Biochemist: The target is 1-methylthio-D-xylulose 5-phosphate methylsulfurylase from Actinomycetota.

Target sequence: MSTSKYHVTQDEPHRWRNVEELVYKDEDGDATFKDVTRRVLFGEEHQEGMEVRYFEVDAGGHTTLEKHEHTHLVIPIKGKGSCLVGDEVLPLAIHDLVYVPSWAWHQFRAAESEVLGFLCMVKVKRDRPTLPTSEELTQMQSNPEVAAFIRY

Starting binder: SNLSPEERFEEALSLFVRYMGKSSGPAGALLQKTRRKQKAGMSDDEKLEAAEELLDFVSQWQV

Predicted complex (target, then binder):
Amino acid sequence: MSTSKYHVTQDEPHRWRNVEELVYKDEDGDATFKDVTRRVLFGEEHQEGMEVRYFEVDAGGHTTLEKHEHTHLVIPIKGKGSCLVGDEVLPLAIHDLVYVPSWAWHQFRAAESEVLGFLCMVKVKRDRPTLPTSEELTQMQSNPEVAAFIRY
Amino acid sequence: SNLSPEERFEEALSLFVRYMGKSSGPAGALLQKTRRKQKAGMSDDEKLEAAEELLDFVSQWQV
Repeated sequence: MSTSKYHVTQDEPHRWRNVEELVYKDEDGDATFKDVTRRVLFGEEHQEGMEVRYFEVDAGGHTTLEKHEHTHLVIPIKGKGSCLVGDEVLPLAIHDLVYVPSWAWHQFRAAESEVLGFLCMVKVKRDRPTLPTSEELTQMQSNPEVAAFIRY
Repeated sequence: SNLSPEERFEEALSLFVRYMGKSSGPAGALLQKTRRKQKAGMSDDEKLEAAEELLDFVSQWQV
């Protein structure tokens, strides 16, 4: 099997050759995200100013509910799930395009019975996340659809 | 904002602990390293460096 510095190939669906799986082991279940693994597909060595990551969220899992100045471009490529962007809860289909603008609240959730995998493109040098205060959570929860969706 | 090095470190540590939760893996190791540095005492530059290290770790898991 040949390799090329220009080409990152899969050896199995959604598993890339020579790309490390990074698993987060949360012993007490108190991290702000649940059942997430990640892979960095393109990073700083490619000197693009952009990082491309693959996140996989196990069934019933979710990313952190957060906002920040940097933006995301997200492409679901595996399984089933939904996301919050701003005050909208959006079902995800494979190969949809999701734009997360600056300072929009966002969270991605896998379906209860199925994994969700997505590509996530962000800038390499990016600001820290902002987590919601109790007051902000109360405001979000005034919208019933958002209240039913968020996990924190 | 005009946070002191101490304030920047404390904010970074607070975010790290809240975001990552309890872990025995690499996040746990970084927390232990950071706690040892705190006990030993840190200069202002070391506080800023430690803060950056904590935030860089969080950014790896940030979506």

Structural biologist: Every structure and binding outcome here is computed by a prediction model rather than measured.

Biochemist: What does Trp61→Ala/Val63→Tyr do to the binder?

Structural biologist: It scores far below the start, with no reliable placement. Trp61, in helix 3, normally covers target residues including Tyr24, Phe33 and Val36, while the terminal Val63 nestles among the target's Phe55, Phe108 and Phe118. Alanine probably leaves a hole, and tyrosine may overfill the pocket.

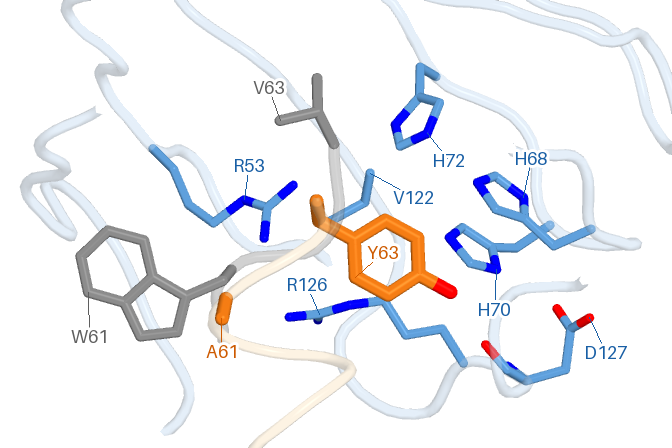
Trp61→Ala/Val63→Tyr near target Arg53, His72 and Arg126, with old side chains gray, new ones orange and target residues blue. These views use one predicted model apiece and draw its polar contacts as dashes; only those that persist from model to model count as bonds in the text.

Biochemist: And Gln62→Tyr/Val63→His, in the binder's tail?

Structural biologist: A much poorer predicted binder, without a dependable pose. The original Gln62 hydrogen-bonds to target Glu66 and the Asp127 backbone. Two rings may crowd this space, and histidine is rather polar for a phenylalanine-lined pocket.

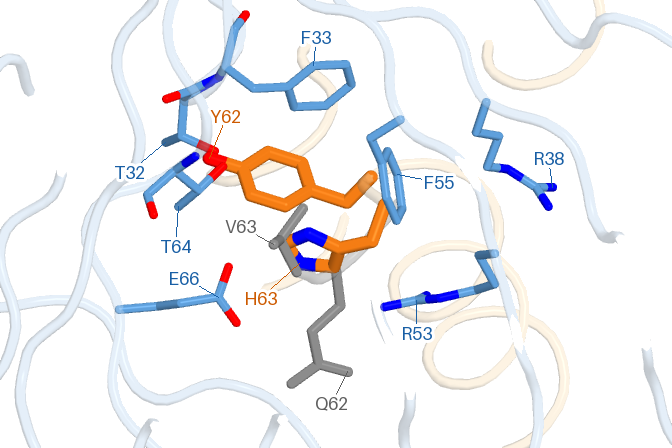
Gln62→Tyr/Val63→His near target Arg53, Phe55 and Glu66.

Biochemist: What about Leu15→Ala/Arg18→Ser/Lys22→Pro/Val63→Leu?

Structural biologist: It falls far below the start and has no settled position. Leu15 and Arg18, in helix 1, both rest on target Leu131, so shortening them presumably sacrifices packing. Proline cannot donate a backbone hydrogen bond, which could disrupt loop residue Lys22's pairing with target Glu27. Leucine's own effect is hidden among these.

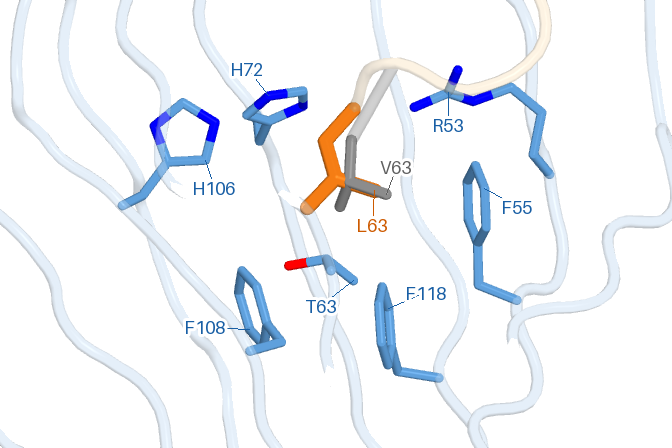
Val63→Leu near target Phe55, Phe108 and Phe118.

Biochemist: How does Tyr19→Arg/Val63→Gln fare?

Structural biologist: Its predicted binding is far poorer, and its placement uncertain. Tyr19, in helix 1, lies against target Phe33 and Leu131 and hydrogen-bonds to Thr64 and Glu66. Arginine lacks that aromatic ring, and glutamine brings an amide to a greasy pocket. Either could be responsible.

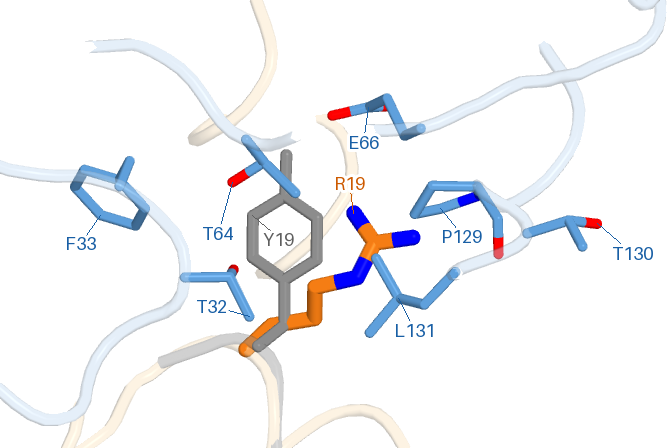
Tyr19→Arg near target Phe33, Thr64 and Glu66.

Biochemist: Take Gly21→Ala/Val58→Ile/Gln62→Val/Val63→Ile.

Structural biologist: This scores far below the start, and the model cannot place it convincingly. The loop's Gly21 only grazes the target, and Val58, in helix 3, touches target Pro129. Valine cannot make Gln62's side-chain hydrogen bonds, and isoleucine may be too large at 63, but no cause is isolated.

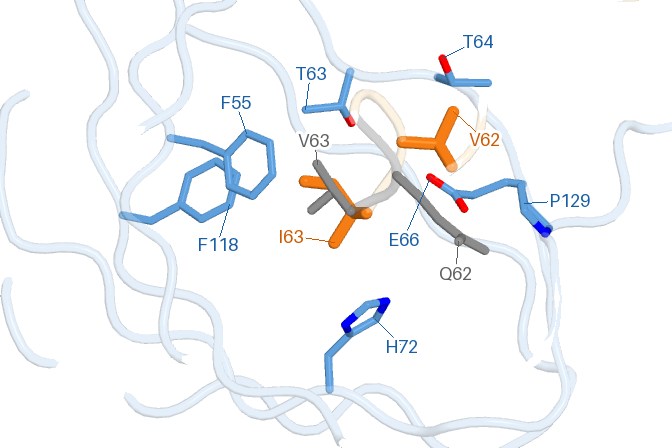
Gln62→Val/Val63→Ile near target Phe55, Glu66 and Phe118.

Biochemist: And Met20→Phe/Ser23→Ala/Leu55→Asp/Gln62→Glu?

Structural biologist: It is a better predicted binder and becomes the running best. Asp55, in helix 3, adds a salt bridge to target Arg128, where leucine only packed. Glu62 pairs with target Arg126 and hydrogen-bonds to His68 and His70, though it sits near the like-charged Glu66. Phe20, in helix 1, keeps methionine's contacts with target Tyr24 and Phe33, while Ala23 loses a hydrogen bond to the target's Lys25 backbone. Charge pairing is a plausible source of the gain.

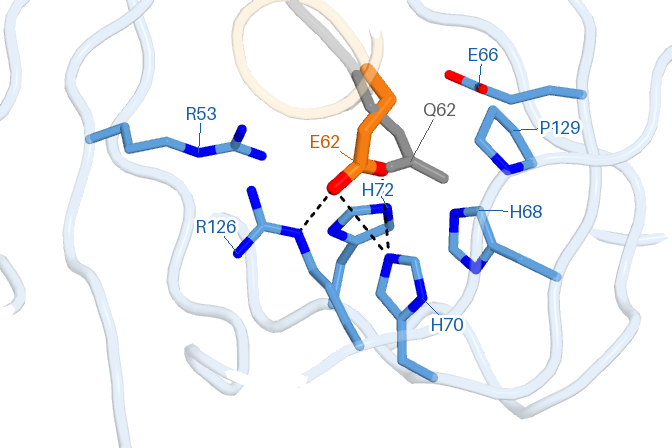
Gln62→Glu near target Glu66, His68, His70 and Arg126.

Biochemist: Building on that, what does Leu15→Val/Tyr19→Arg give?

Structural biologist: A far poorer predicted binder, with no trustworthy pose. Valine may not reach the target's Arg128, Pro129 and Leu131 as leucine does. Tyr19's ring is gone again, this time with Val63 intact, which strengthens the suspicion that it matters.

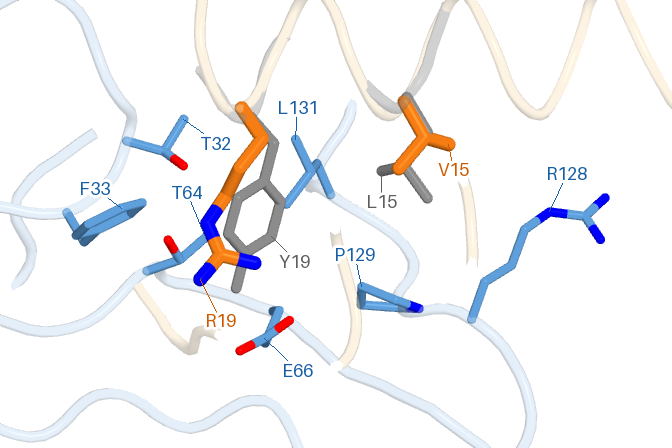
Leu15→Val/Tyr19→Arg near target Phe33, Pro129 and Leu131.

Biochemist: What happens with Arg8→Glu/Glu62→Gln?

Structural biologist: It scores about level with the running best, which stays. In helix 1, Glu8 turns a likely repulsion from target Arg128 into a salt bridge. Gln62 gives up the bridge to target Arg126 but hydrogen-bonds to it and to Glu66. The effects may cancel.

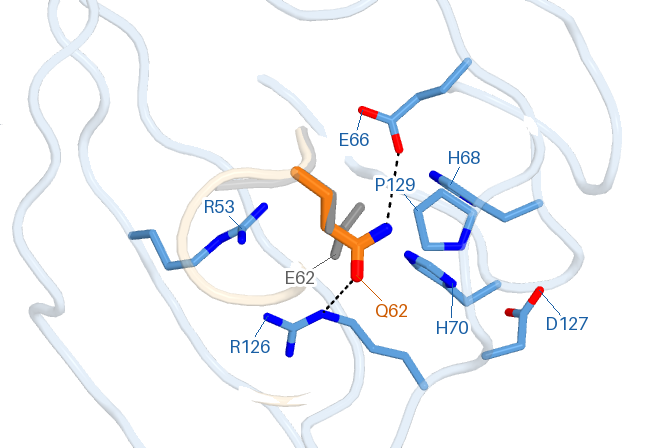
Glu62→Gln near target Glu66 and Arg126.

Biochemist: And Glu11→Ala/Ser24→Asp?

Structural biologist: That lands far below the running best, with no clear binding position. Alanine removes the salt bridge from helix 1's Glu11 to target Arg128. Loop residue Ser24 sits against target Glu27, so aspartate there would probably be repelled.

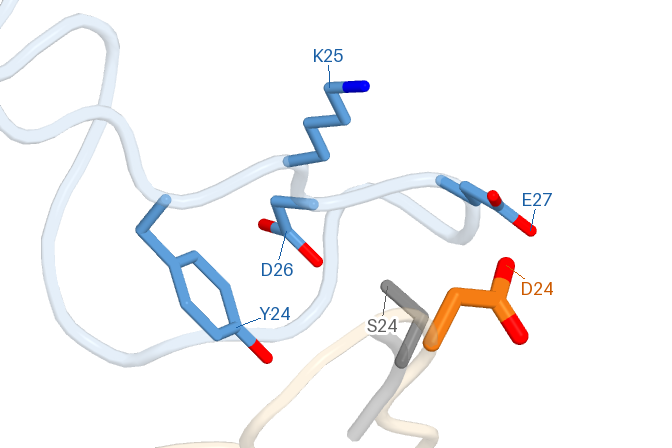
Ser24→Asp near target Lys25, Asp26 and Glu27.

Biochemist: How about Arg8→Asp/Ala23→Ser/Phe57→Tyr/Gln60→Leu?

Structural biologist: It scores above the running best and replaces it. Asp8 bridges to target Arg128, now with Glu62 retained. Leu60, in helix 3, trades glutamine's side-chain hydrogen bond with target Arg38 for added packing against Leu22. Ser23 and Tyr57 only brush target Tyr24, so I suspect the acid and the leucine contribute most.

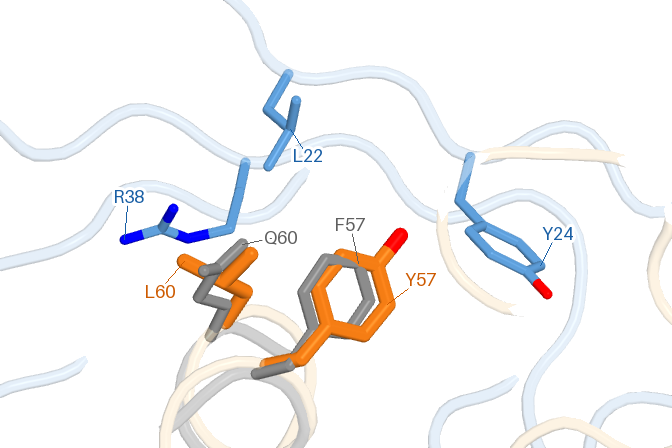
Phe57→Tyr/Gln60→Leu near target Leu22, Tyr24 and Arg38.

Biochemist: From there, Phe20→Glu/Leu60→Phe?

Structural biologist: Predicted binding is much poorer, and no pose is convincing. Glutamate puts a charge where Phe20 meets the target's aromatic Tyr24 and Phe33. Phenylalanine may also be too bulky for Leu60's place beside target Leu22 and Arg38.

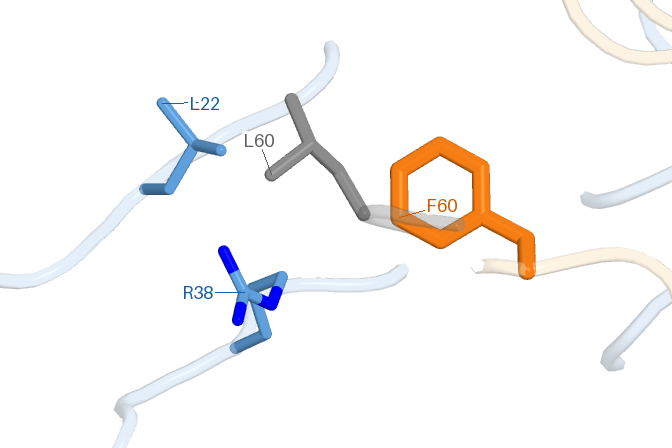
Leu60→Phe near target Leu22 and Arg38.

Biochemist: What of Glu11→Pro/Leu15→Phe/Arg18→Gln/Asp55→Ser?

Structural biologist: It is a poorer predicted binder, though it still docks. Positions 11 and 55 lose their salt bridges to target Arg128, and Asp8's disappears too. Phe15 keeps leucine's partners, while Gln18 still touches target Leu131 but drops the hydrogen bond to the Pro132 backbone. Lost charge pairing could explain this, as could proline straining helix 1.

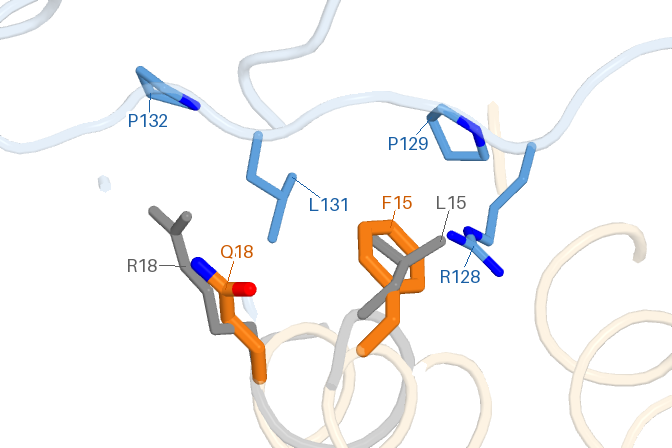
Leu15→Phe/Arg18→Gln near target Arg128, Leu131 and Pro132.

Biochemist: And Glu11→Tyr/Leu15→Tyr/Val58→Phe/Glu62→Gly?

Structural biologist: It scores far below the running best and cannot be placed reliably. The acids that pair with target Arg128 and Arg126 from positions 11 and 62 are gone, and three new rings may crowd the target's loop around Pro129.

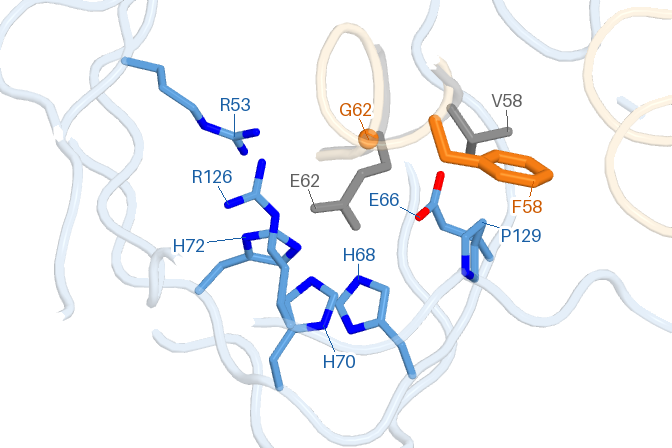
Val58→Phe/Glu62→Gly near target Arg126 and Pro129.

Biochemist: What does Ser4→Thr/Val58→Ile do?

Structural biologist: It gives a better predicted binder, and both substitutions carry forward. Position 4, near the binder's N terminus, has no stable target contact either way, and Ile58 meets target Pro129 as valine did. The extra carbon might fit more snugly, but the contacts don't explain the gain. Ile58 alone seems unlikely to have sunk the earlier design containing it.

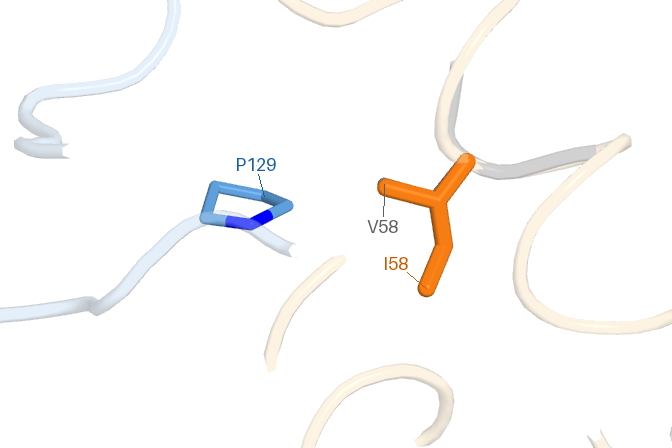
Val58→Ile beside target Pro129.

Biochemist: How does Leu15→Ile/Tyr19→Lys/Phe20→Leu/Glu62→Arg compare?

Structural biologist: It is far below the running best, with its pose unresolved. Arg62 would face target Arg126 with the same charge, and Lys19 lacks tyrosine's ring and hydroxyl. Ile15 and Leu20 remain hydrophobic, but their effects cannot be separated out.

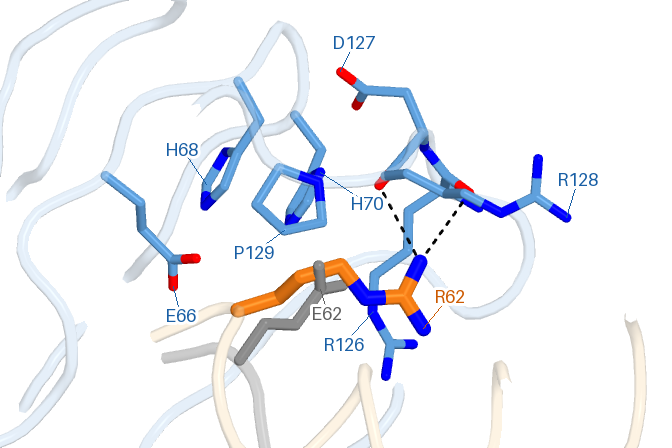
Glu62→Arg near target Glu66 and Arg126.

Biochemist: And Asp8→Glu/Glu49→Ala/Leu60→Gln/Glu62→Gln?

Structural biologist: A far poorer predicted binder, although it retains a pose. Glu8 preserves the bridge to target Arg128, and position 49, in helix 3, stays off the interface. Gln60 regains a hydrogen bond to target Arg38 but loses Leu22, and Gln62 exchanges the Arg126 salt bridge for a hydrogen bond to Glu66. Those two losses are likely contributors, though Gln62 was tolerated in an earlier combination.

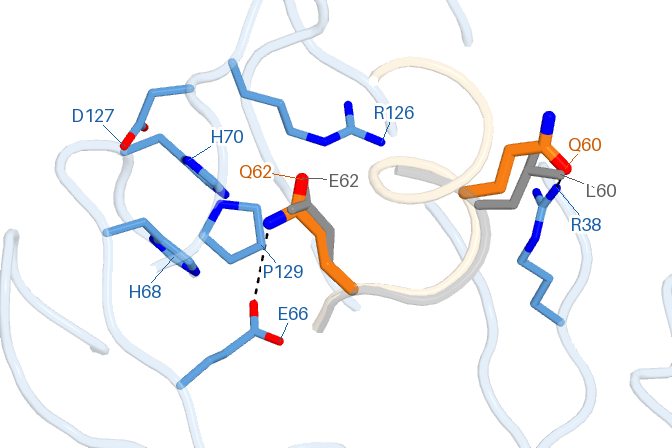
Leu60→Gln/Glu62→Gln near target Arg38, Glu66 and Arg126.

Biochemist: What about Asp8→Ser/Glu11→Tyr/Glu62→Asp/Val63→Thr?

Structural biologist: It scores far below the running best, without a credible placement. Two acidic partners of target Arg128 are removed, the shorter Asp62 may not reach target Arg126, and threonine brings a hydroxyl into Val63's hydrophobic pocket.

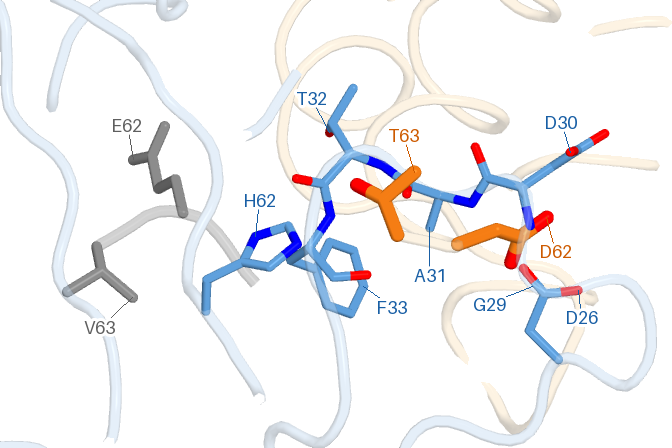
Glu62→Asp/Val63→Thr with target Asp30, Thr32 and Phe33.

Biochemist: Which design is best overall?

Structural biologist: The one that added Ser4→Thr/Val58→Ile. It also carries Asp8, Phe20, Asp55, Tyr57, Leu60 and Glu62, and is a far better predicted binder than the start, with a confidently modelled interface.

Final binder: SNLTPEEDFEEALSLFVRYFGKSSGPAGALLQKTRRKQKAGMSDDEKLEAAEELDDYISLWEV

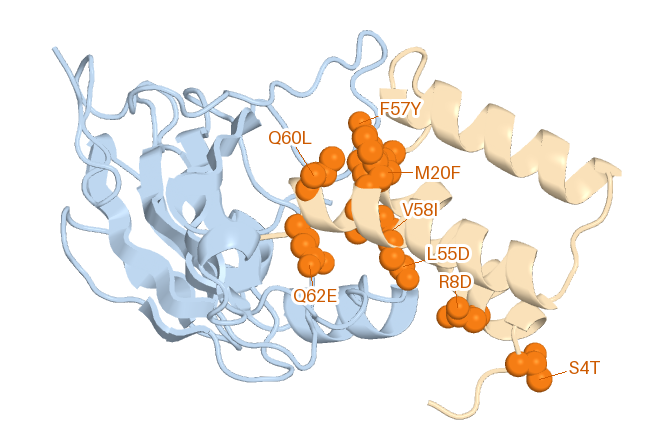
The whole final complex, with the target pale blue, the binder pale orange and side chains that differ from the start as orange spheres.

Biochemist: So what does this target want from a binder?

Structural biologist: The predictions favor acids facing its arginine-bearing loop: binder Asp8, Glu11 and Asp55 around target Arg128, and Glu62 against Arg126. They also favor well-fitted nonpolar packing, with binder Leu15 and Ile58 on target Pro129, Leu60 on Leu22, and Phe20 and Trp61 on Tyr24 and Phe33. Binder Tyr19 supplies both a ring and hydrogen bonds to target Thr64 and Glu66, Arg18 holds on to Leu131 and Pro132, and the small, hydrophobic Val63 occupies the phenylalanine pocket.

Every design that replaces Tyr19, Trp61 or Val63 is a far poorer predicted binder, though always alongside other substitutions, so keeping them is prudent rather than proven. The predictions likewise discourage stripping the acids, putting positive charge beside the target's arginines, adding an acid near its Glu27, or introducing polar groups into the aromatic patches.